The target is a winged helix-turn-helix transcriptional regulator from Bacteroidota.

Target sequence: MGGRWKINMLSYLLNEGKLRYSELRKKLVGISERMLIAKLKELEQDNLITRIVYQQVPPKVEYELTVLGRSLEEILTLRDKWGEDNLPESML

Starting minibinder, the first template: SSDEAIVRFFIPALRLLKRGMTEMAKQLFGILTKFFLEAINDDDDDDDDAAILAEAEADLAAVLESDDDDAVERYLRKLYRAKHA

Here is the predicted structure of the unmutated complex.
């Protein structure tokens, strides 16, 4: 279960660039807030994404792929093409 | 089944990383293997994944050194069996 959310999160960040927390939540239909927060922390711990905190009012937080995360491009592209036809719905 | 579709996605993904031969590719191989175990886990119980990977450490070394195109598939199916034993 956890691995499907992570692949989808990485794919969105690859295809759309930096995203706010609220934008990711909107794209990941059905994910709980608890699960989204947990998966973002795990991706940070694996050094696949970085959290960017902008010092402004109101505060703005975005996520983007690291160099390591971007090196998954071929795999994430394969997942996008293949997932529509071959993966279970929970992996989309 | 849905688990077979998951295995069929991760096989080519991990084969690609294996061909990379870099320390970065080896790191990503380990990360994606964790993603695989999480994907096949229907009850959110990840507590035994570390033990599964530790018992398969020799198999991982063999996969990374092998020229056999089927080595990745054998490795993933062994992890799958261990997870669902």
């Amino acid at each position: 279960m956890g691995g499907r959310w992570k692949i989808n999160m990485l794919s969105y960040l690859l295809n759309e660039g930096k995203l706010r927390y609220s934008e990711l939540r909107k794209k990941l239909v059905g994910i709980s807030e608890r699960m989204l927060i947990a998966k973002l922390k795990e991706l940070e711990q694996d050094n696949l994404i970085t959290r960017i905190v902008y010092q402004q009012v109101p505060p703005k937080v975005e996520y983007e792929l690291t160099v390591l995360g971007r090196s998954l491009e071929e795999i994430l592209t394969l997942r996008d093409k293949w997932g529509e036809d071959n993966l279970p719905e929970s992996m989309l | 089944s849905s688990d077979e579709a998951i295995v069929r996605f991760f096989i080519p993904a991990l084969r690609l990383l294996k061909r990379g031969m870099t320390e970065m590719a080896k790191q990503l191989f380990g990360i994606l293997t964790k993603f695989f175990l999480e994907a096949i886990n229907d009850d959110d119980d990840d507590d035994d994944d570390a033990a599964i990977l530790a018992e398969a450490e020799a198999d991982l070394a063999a996969v990374l050194e092998s020229d056999d195109d089927d080595a990745v598939e054998r490795y993933l199916r062994k992890l799958y069996r261990a997870k669902h034993a």

All structures and changes in binding described here are computed predictions, not experimental observations.

## Variant 1

How does the binder fare with A5M and I6W in helix 1, E38D in helix 2 and N41F in a loop?

Result: It ranks far lower than the template. The shorter D38 keeps the salt bridge to target K6 but loses a backbone hydrogen bond to target M1 and packing against target G2. W6 gives up target M91, and F41 finds no lasting partner. Although M5 now rests on target W82, the binder shifts and its L16 leaves target E74. These losses probably outweigh the gain.

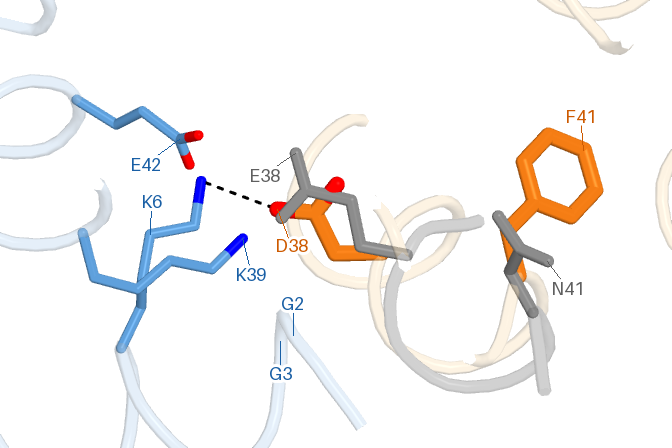
E38D and N41F near target G2, K6 and E42, with old side chains in gray, new ones in orange and target residues in blue. In every panel, a dashed line is a polar contact in that particular model; some don't hold up in repeat predictions, and the text doesn't count them.

## Variant 2

What follows from I6M, F9Q and L17W in helix 1, with F35Y in helix 2?

Result: The swaps are predicted to impair binding severely, and the binder cannot be placed reliably. In the template, F9 lies against target R79, W82 and L87, and L17 against target I75. Polar glutamine may replace the ring poorly, and tryptophan may be too bulky, but no single swap can be blamed.

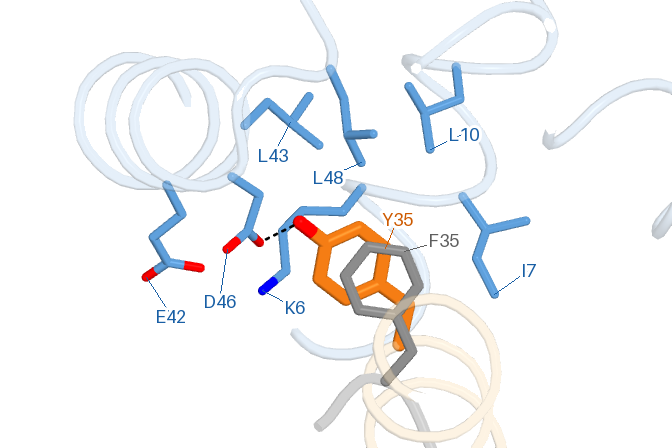
F35Y beside target K6, I7, D46 and L48.

## Variant 3

Where does a variant carrying L16I in helix 1, M21L in a loop, and F35W and A39M in helix 2 rank?

Result: It ranks about level with the template, which is kept. I16 adds target I75 to its contact with target E74, and the longer M39 reaches target G3 and M91. W35 covers the same residues as phenylalanine, while L21 stays off the interface. Lost packing elsewhere, including binder L32 against target L72, may offset the gains.

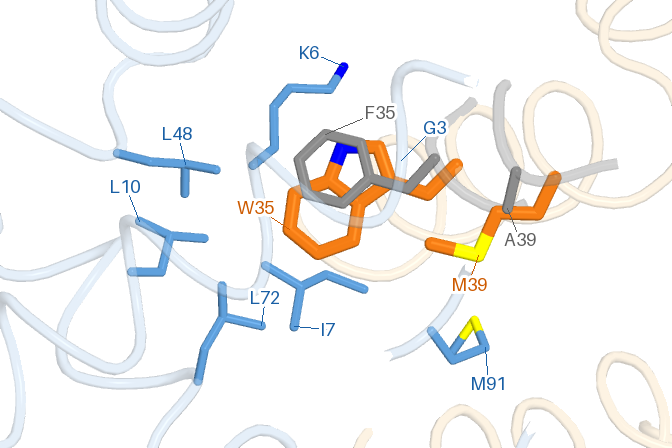
F35W and A39M with target G3, K6, I7, L48 and M91.

## Variant 4

What is the effect of combining A5L, F9Y and L17Y in helix 1 with F35P in helix 2?

Result: The variant underperforms badly in silico, with no dependable bound structure. Proline removes the ring that lay against target K6, I7, L10 and L48. It also lacks a backbone amide hydrogen and may distort helix 2, though the other swaps could contribute.

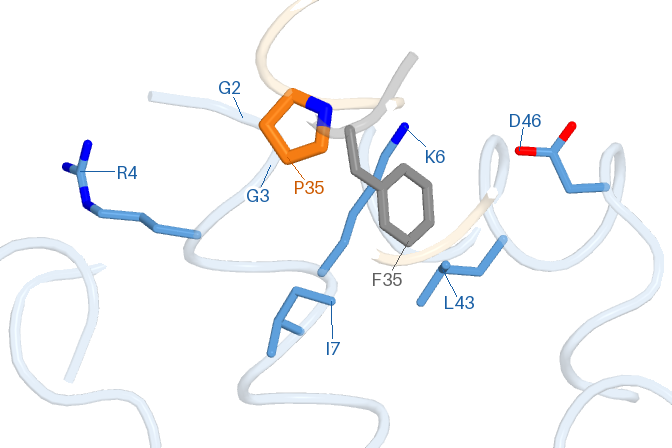
F35P, overlaid on the template's pose, near target G3, K6, I7 and L43.

## Variant 5

How does the complex respond to binder swaps A5E and I6Y in helix 1, plus M24R and L28P in helix 2?

Result: Strong destabilization is predicted, and the binder's position becomes uncertain. Template residues M24 and L28 both cover target L68, with L28 also reaching target L72. A charge beside these leucines and a proline within the helix are both plausible liabilities.

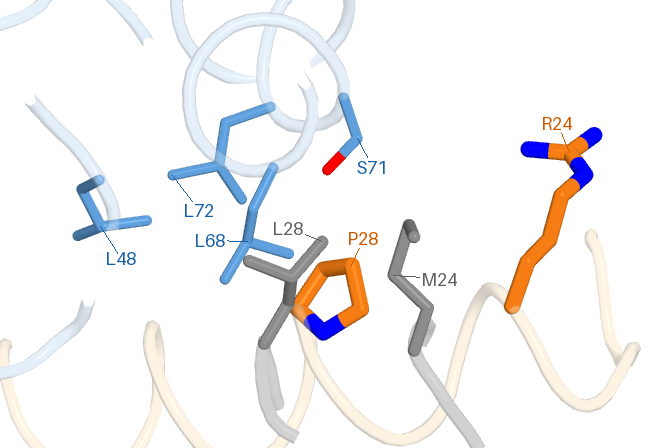
L28P and M24R near target L68, S71 and L72.

## Variant 6

What happens when I6G in helix 1 joins M24V, L32R and F35L in helix 2?

Result: This variant ranks far lower and yields no trustworthy model of the complex. Binder L32 had rested on target L72 and I75, a hydrophobic surface where arginine's charge is probably costly to bury. Glycine also removes the side chain that met target M91 and may loosen helix 1.

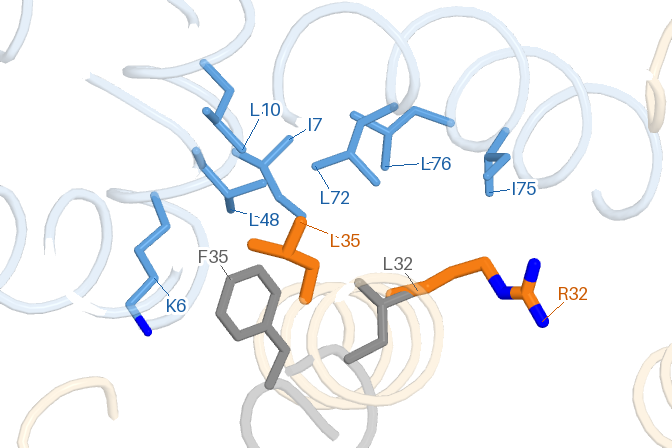
F35L and L32R among target I7, L10, L48, L72 and I75.

## Variant 7

How do I6V and A13G in helix 1, with L28V and K34E in helix 2, affect predicted binding?

Result: They are predicted to impair it greatly, leaving the new contacts unclear. Binder K34 had formed a salt bridge with target D46, which glutamate would be expected to repel. Glycine and valine also favor helices less than the alanine and leucine they replace beside target I75 and L68.

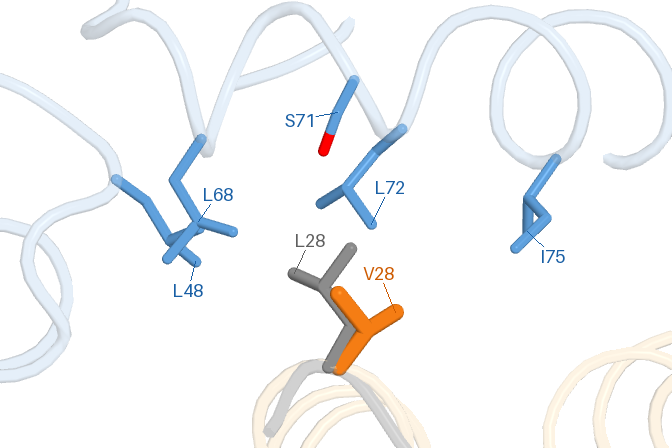
L28V facing target L68, S71 and L72.

## Variant 8

What do R15K and L16I in helix 1 do alongside A39M in helix 2?

Result: The variant ranks higher and becomes the template. I16 spans target E74 and I75, and binder F9 gains target L78. M39 lies along target G3 and R4, where alanine offered little reach, while K15 has no stable partner. Variant 3 shared L16I and A39M without a net gain, so the accompanying swaps seem to matter.

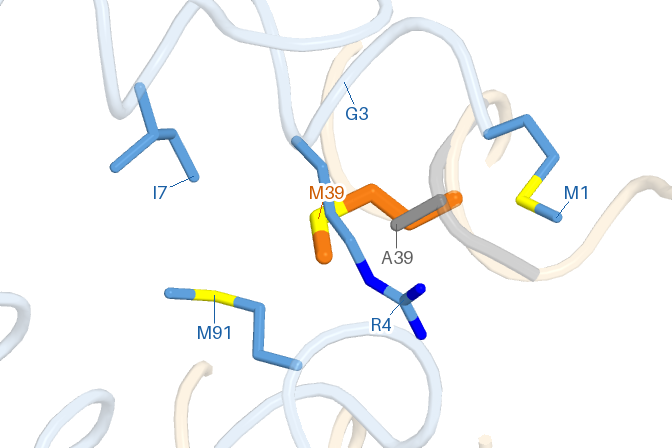
A39M with target G3, R4, I7 and M91.

## Variant 9

How does the new template fare with S1W at its N-terminus and L28A and F35V in helix 2?

Result: A large loss of binding is predicted. W1 picks up target R79, but A28 only grazes target L68 and L72. V35 meets target G3 and I7, losing the ring's contacts with target K6 and L10. Valine may be too small here, although its effect is not isolated.

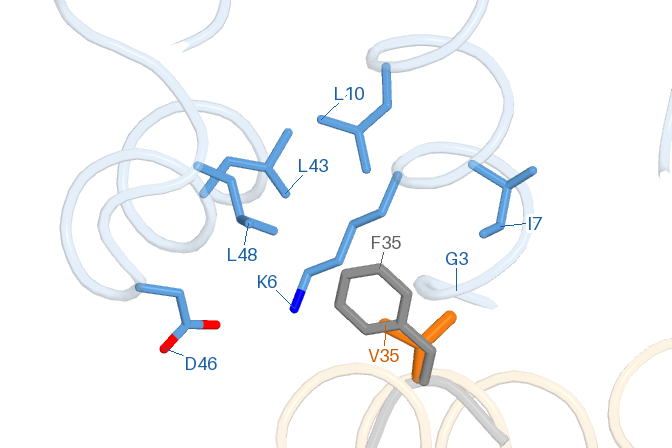
F35V near target G3, K6, I7 and L10.

## Variant 10

What comes of I6V in helix 1 together with F35M and E38H in helix 2?

Result: The combination underperforms the template by a wide margin in silico. H38 loses the salt bridge to target K6, M35 only skims the surface that phenylalanine covered, and V6 makes marginal contact with target M91. Loosening both charge pairing and packing around target K6 is a likely explanation.

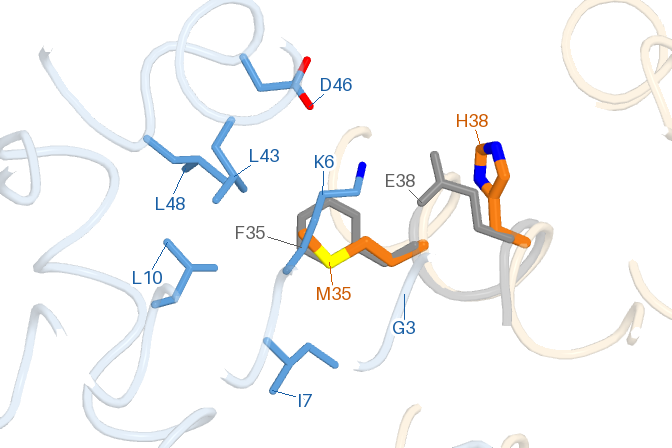
F35M and E38H beside target K6, I7, L10 and L48.

## Variant 11

Do F35I in helix 2 and E65A in helix 3 move the ranking?

Result: The ranking is essentially unchanged, and the template stays. I35 keeps target K6 and I7 and trades target L10 for G3. Binder position 65 has no lasting contact in either form. An aromatic ring therefore seems unnecessary for matching phenylalanine at this site.

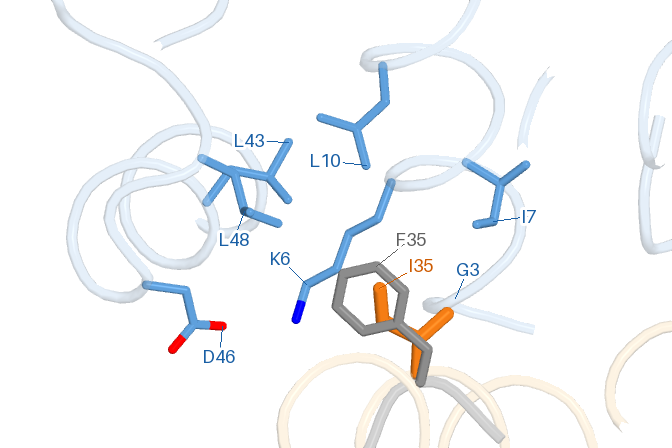
F35I with target G3, K6, I7 and L10.

## Variant 12

What is predicted for L28A paired with F35Y, both in helix 2?

Result: The pair is predicted to stabilize the complex and is carried forward. Y35 keeps target K6, exchanges target I7 and L10 for L43, D46 and L48, and hydrogen bonds to that aspartate. A28 again gives up most contact with target L68 and L72. Since L28A also appeared in the much lower-ranked variant 9, tyrosine, with its added hydroxyl, is the likelier source of the gain.

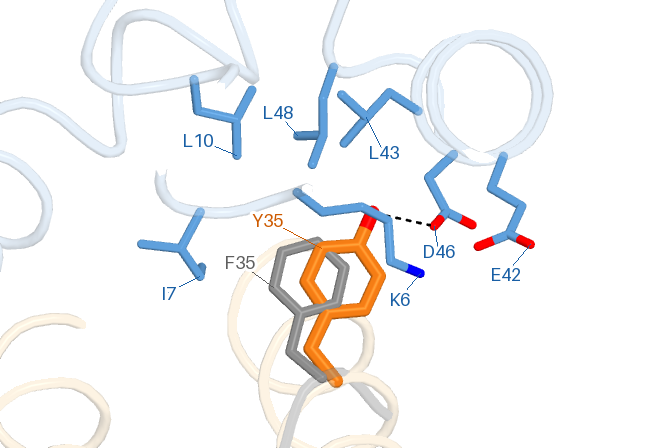
F35Y among target K6, L43, D46 and L48.

## Variant 13

How does I16Y in helix 1 combine with I31A, Y35L and M39I in helix 2?

Result: The variant ranks far below the template. L35 has no hydroxyl to bond with target D46, A31 also loses that residue, and Y16 leaves target E74 and I75. The binder shifts, gaining a backbone hydrogen bond from I39 to target G3 while helix 1 loses packing on target I75 and L78. The new contacts apparently cannot compensate.

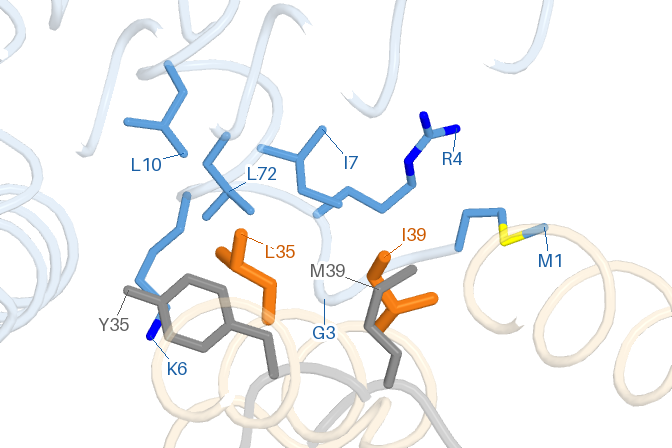
Y35L and M39I near target G3, R4, K6, I7 and L10.

## Variant 14

What do F9Y in helix 1 and I31H and Y35Q in helix 2 do to the complex?

Result: They are predicted to destabilize it sharply, and no reliable arrangement emerges. In the template, I31 and Y35 both lie against target D46 and L48, and more polar replacements may cover the leucine poorly. Y9 also adds a hydroxyl where the ring met target L78 and W82.

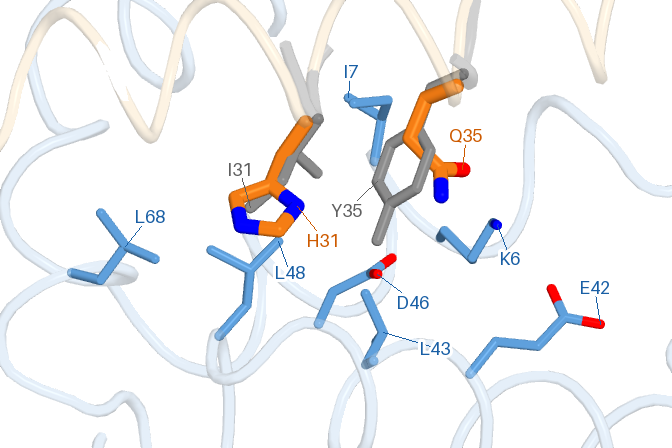
Y35Q and I31H, superimposed on the template's pose, with target K6, L43, D46 and L48.

## Variant 15

Where do A13L and R19E in helix 1, with I31V and E38N in helix 2, leave the design?

Result: It ranks far lower, with its placement unresolved. The swaps remove the charge pairing of binder R19 with target E74 and of binder E38 with target K6. Leucine may also crowd target I75 where alanine fitted, while valine offers target L48 less surface.

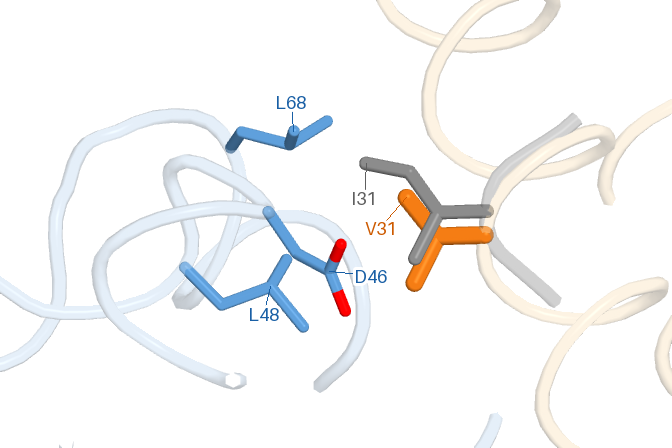
I31V beside target D46, L48 and L68.

## Variant 16

How does the binder perform with P12R in helix 1, K34R in helix 2, and loop swaps N41S and D45N?

Result: It outperforms the template in silico and replaces it. R12 keeps target L78 and extends to target W82, while R34 preserves the salt bridge to target D46. Neither loop residue holds a contact, but binder F9 gains target L87 and binder M39 gains target M91. Arginine suits aromatic neighbors, and removing proline may steady helix 1, though P12R is not tested alone.

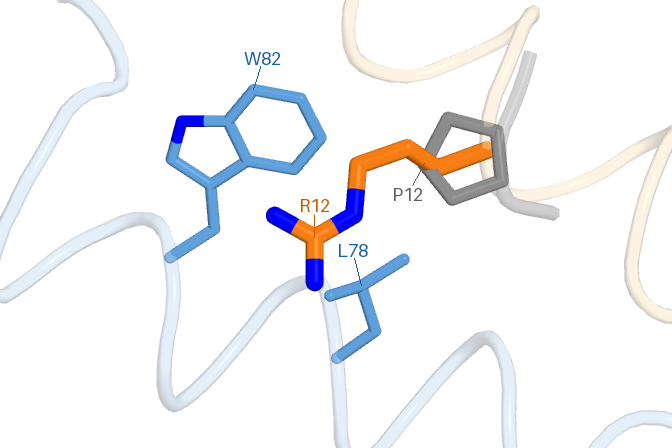
P12R next to target L78 and W82.

## Variant 17

What is the outcome of F9Y and A13V in helix 1 plus R34I and E38M in helix 2?

Result: Binding is predicted to be heavily impaired, and the complex cannot be modelled with confidence. Nonpolar I34 and M38 cannot maintain the salt bridges to target D46 and K6. The added hydroxyl of Y9 and the branching of V13 may also fit poorly against target W82 and I75.

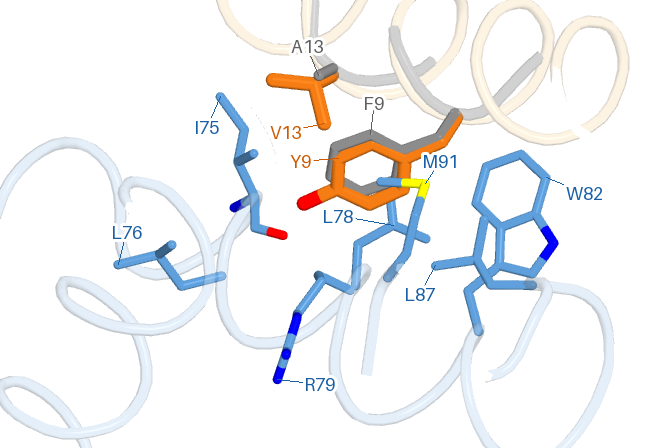
F9Y and A13V, placed on the template's pose, near target I75, L78, R79 and W82.

## Variant 18

How do R8M, F9S and R12M, all in helix 1, compare with the template?

Result: The variant ranks lower. Small, polar S9 retains target W82 but loses target L78, R79, L87 and M91, and M8 lets go of target W82. M12 keeps the same partners as arginine, so the lost packing at binder positions 8 and 9 is the more probable cause.

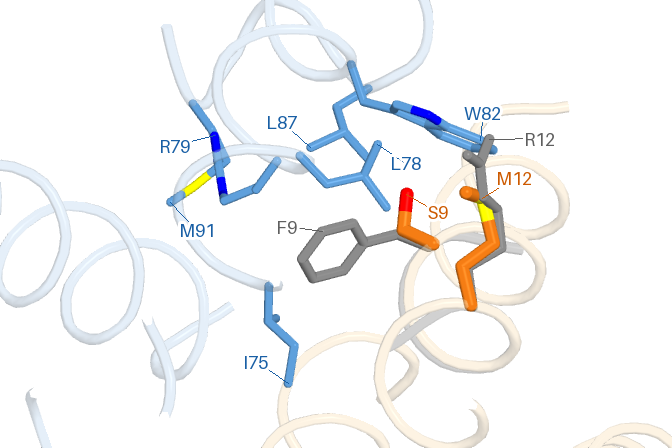
F9S and R12M with target L78, R79, W82, L87 and M91.

## The resulting design

Variant 16 is the best overall and ranks far higher than the start. It carries P12R, R15K, L16I, L28A, K34R, F35Y, A39M, N41S and D45N.

Final sequence: SSDEAIVRFFIRALKILKRGMTEMAKQAFGILTRYFLEMISDDDNDDDDAAILAEAEADLAAVLESDDDDAVERYLRKLYRAKHA

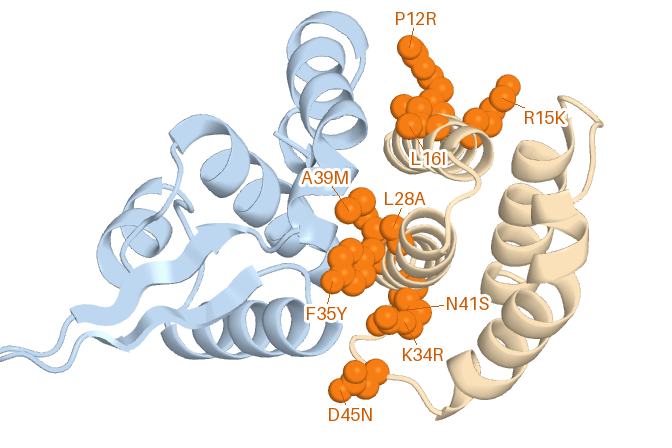
The whole final complex, with the target in pale blue, the binder in pale orange and side chains that differ from the start as orange spheres.

## What the predictions favor

On binder helix 1, the predictions favor phenylalanine at position 9, against target L78, R79, W82, L87 and M91, with arginines at 8 and 12 also meeting that tryptophan. Small A13 and aliphatic I16 and L17 cover target I75, and binder R19 pairs with target E74.

On helix 2, they favor tyrosine at 35, which combines packing with a hydrogen bond to target D46. A positive residue at 34 and glutamate at 38 complement target D46 and K6. Hydrophobic side chains at 24, 31 and 32 cover target L68, L48 and I75, respectively, and methionine at 39 reaches target G3, R4 and M91. Binder position 28 can be small, at least alongside Y35.

Because the swaps come in groups, individual liabilities remain inferences. The predictions argue against proline within helix 2, charge on the hydrophobic face at 24 or 32, polar replacements for F9, extra bulk at 13 or 17, and swaps that break the salt bridges to target K6, D46 and E74.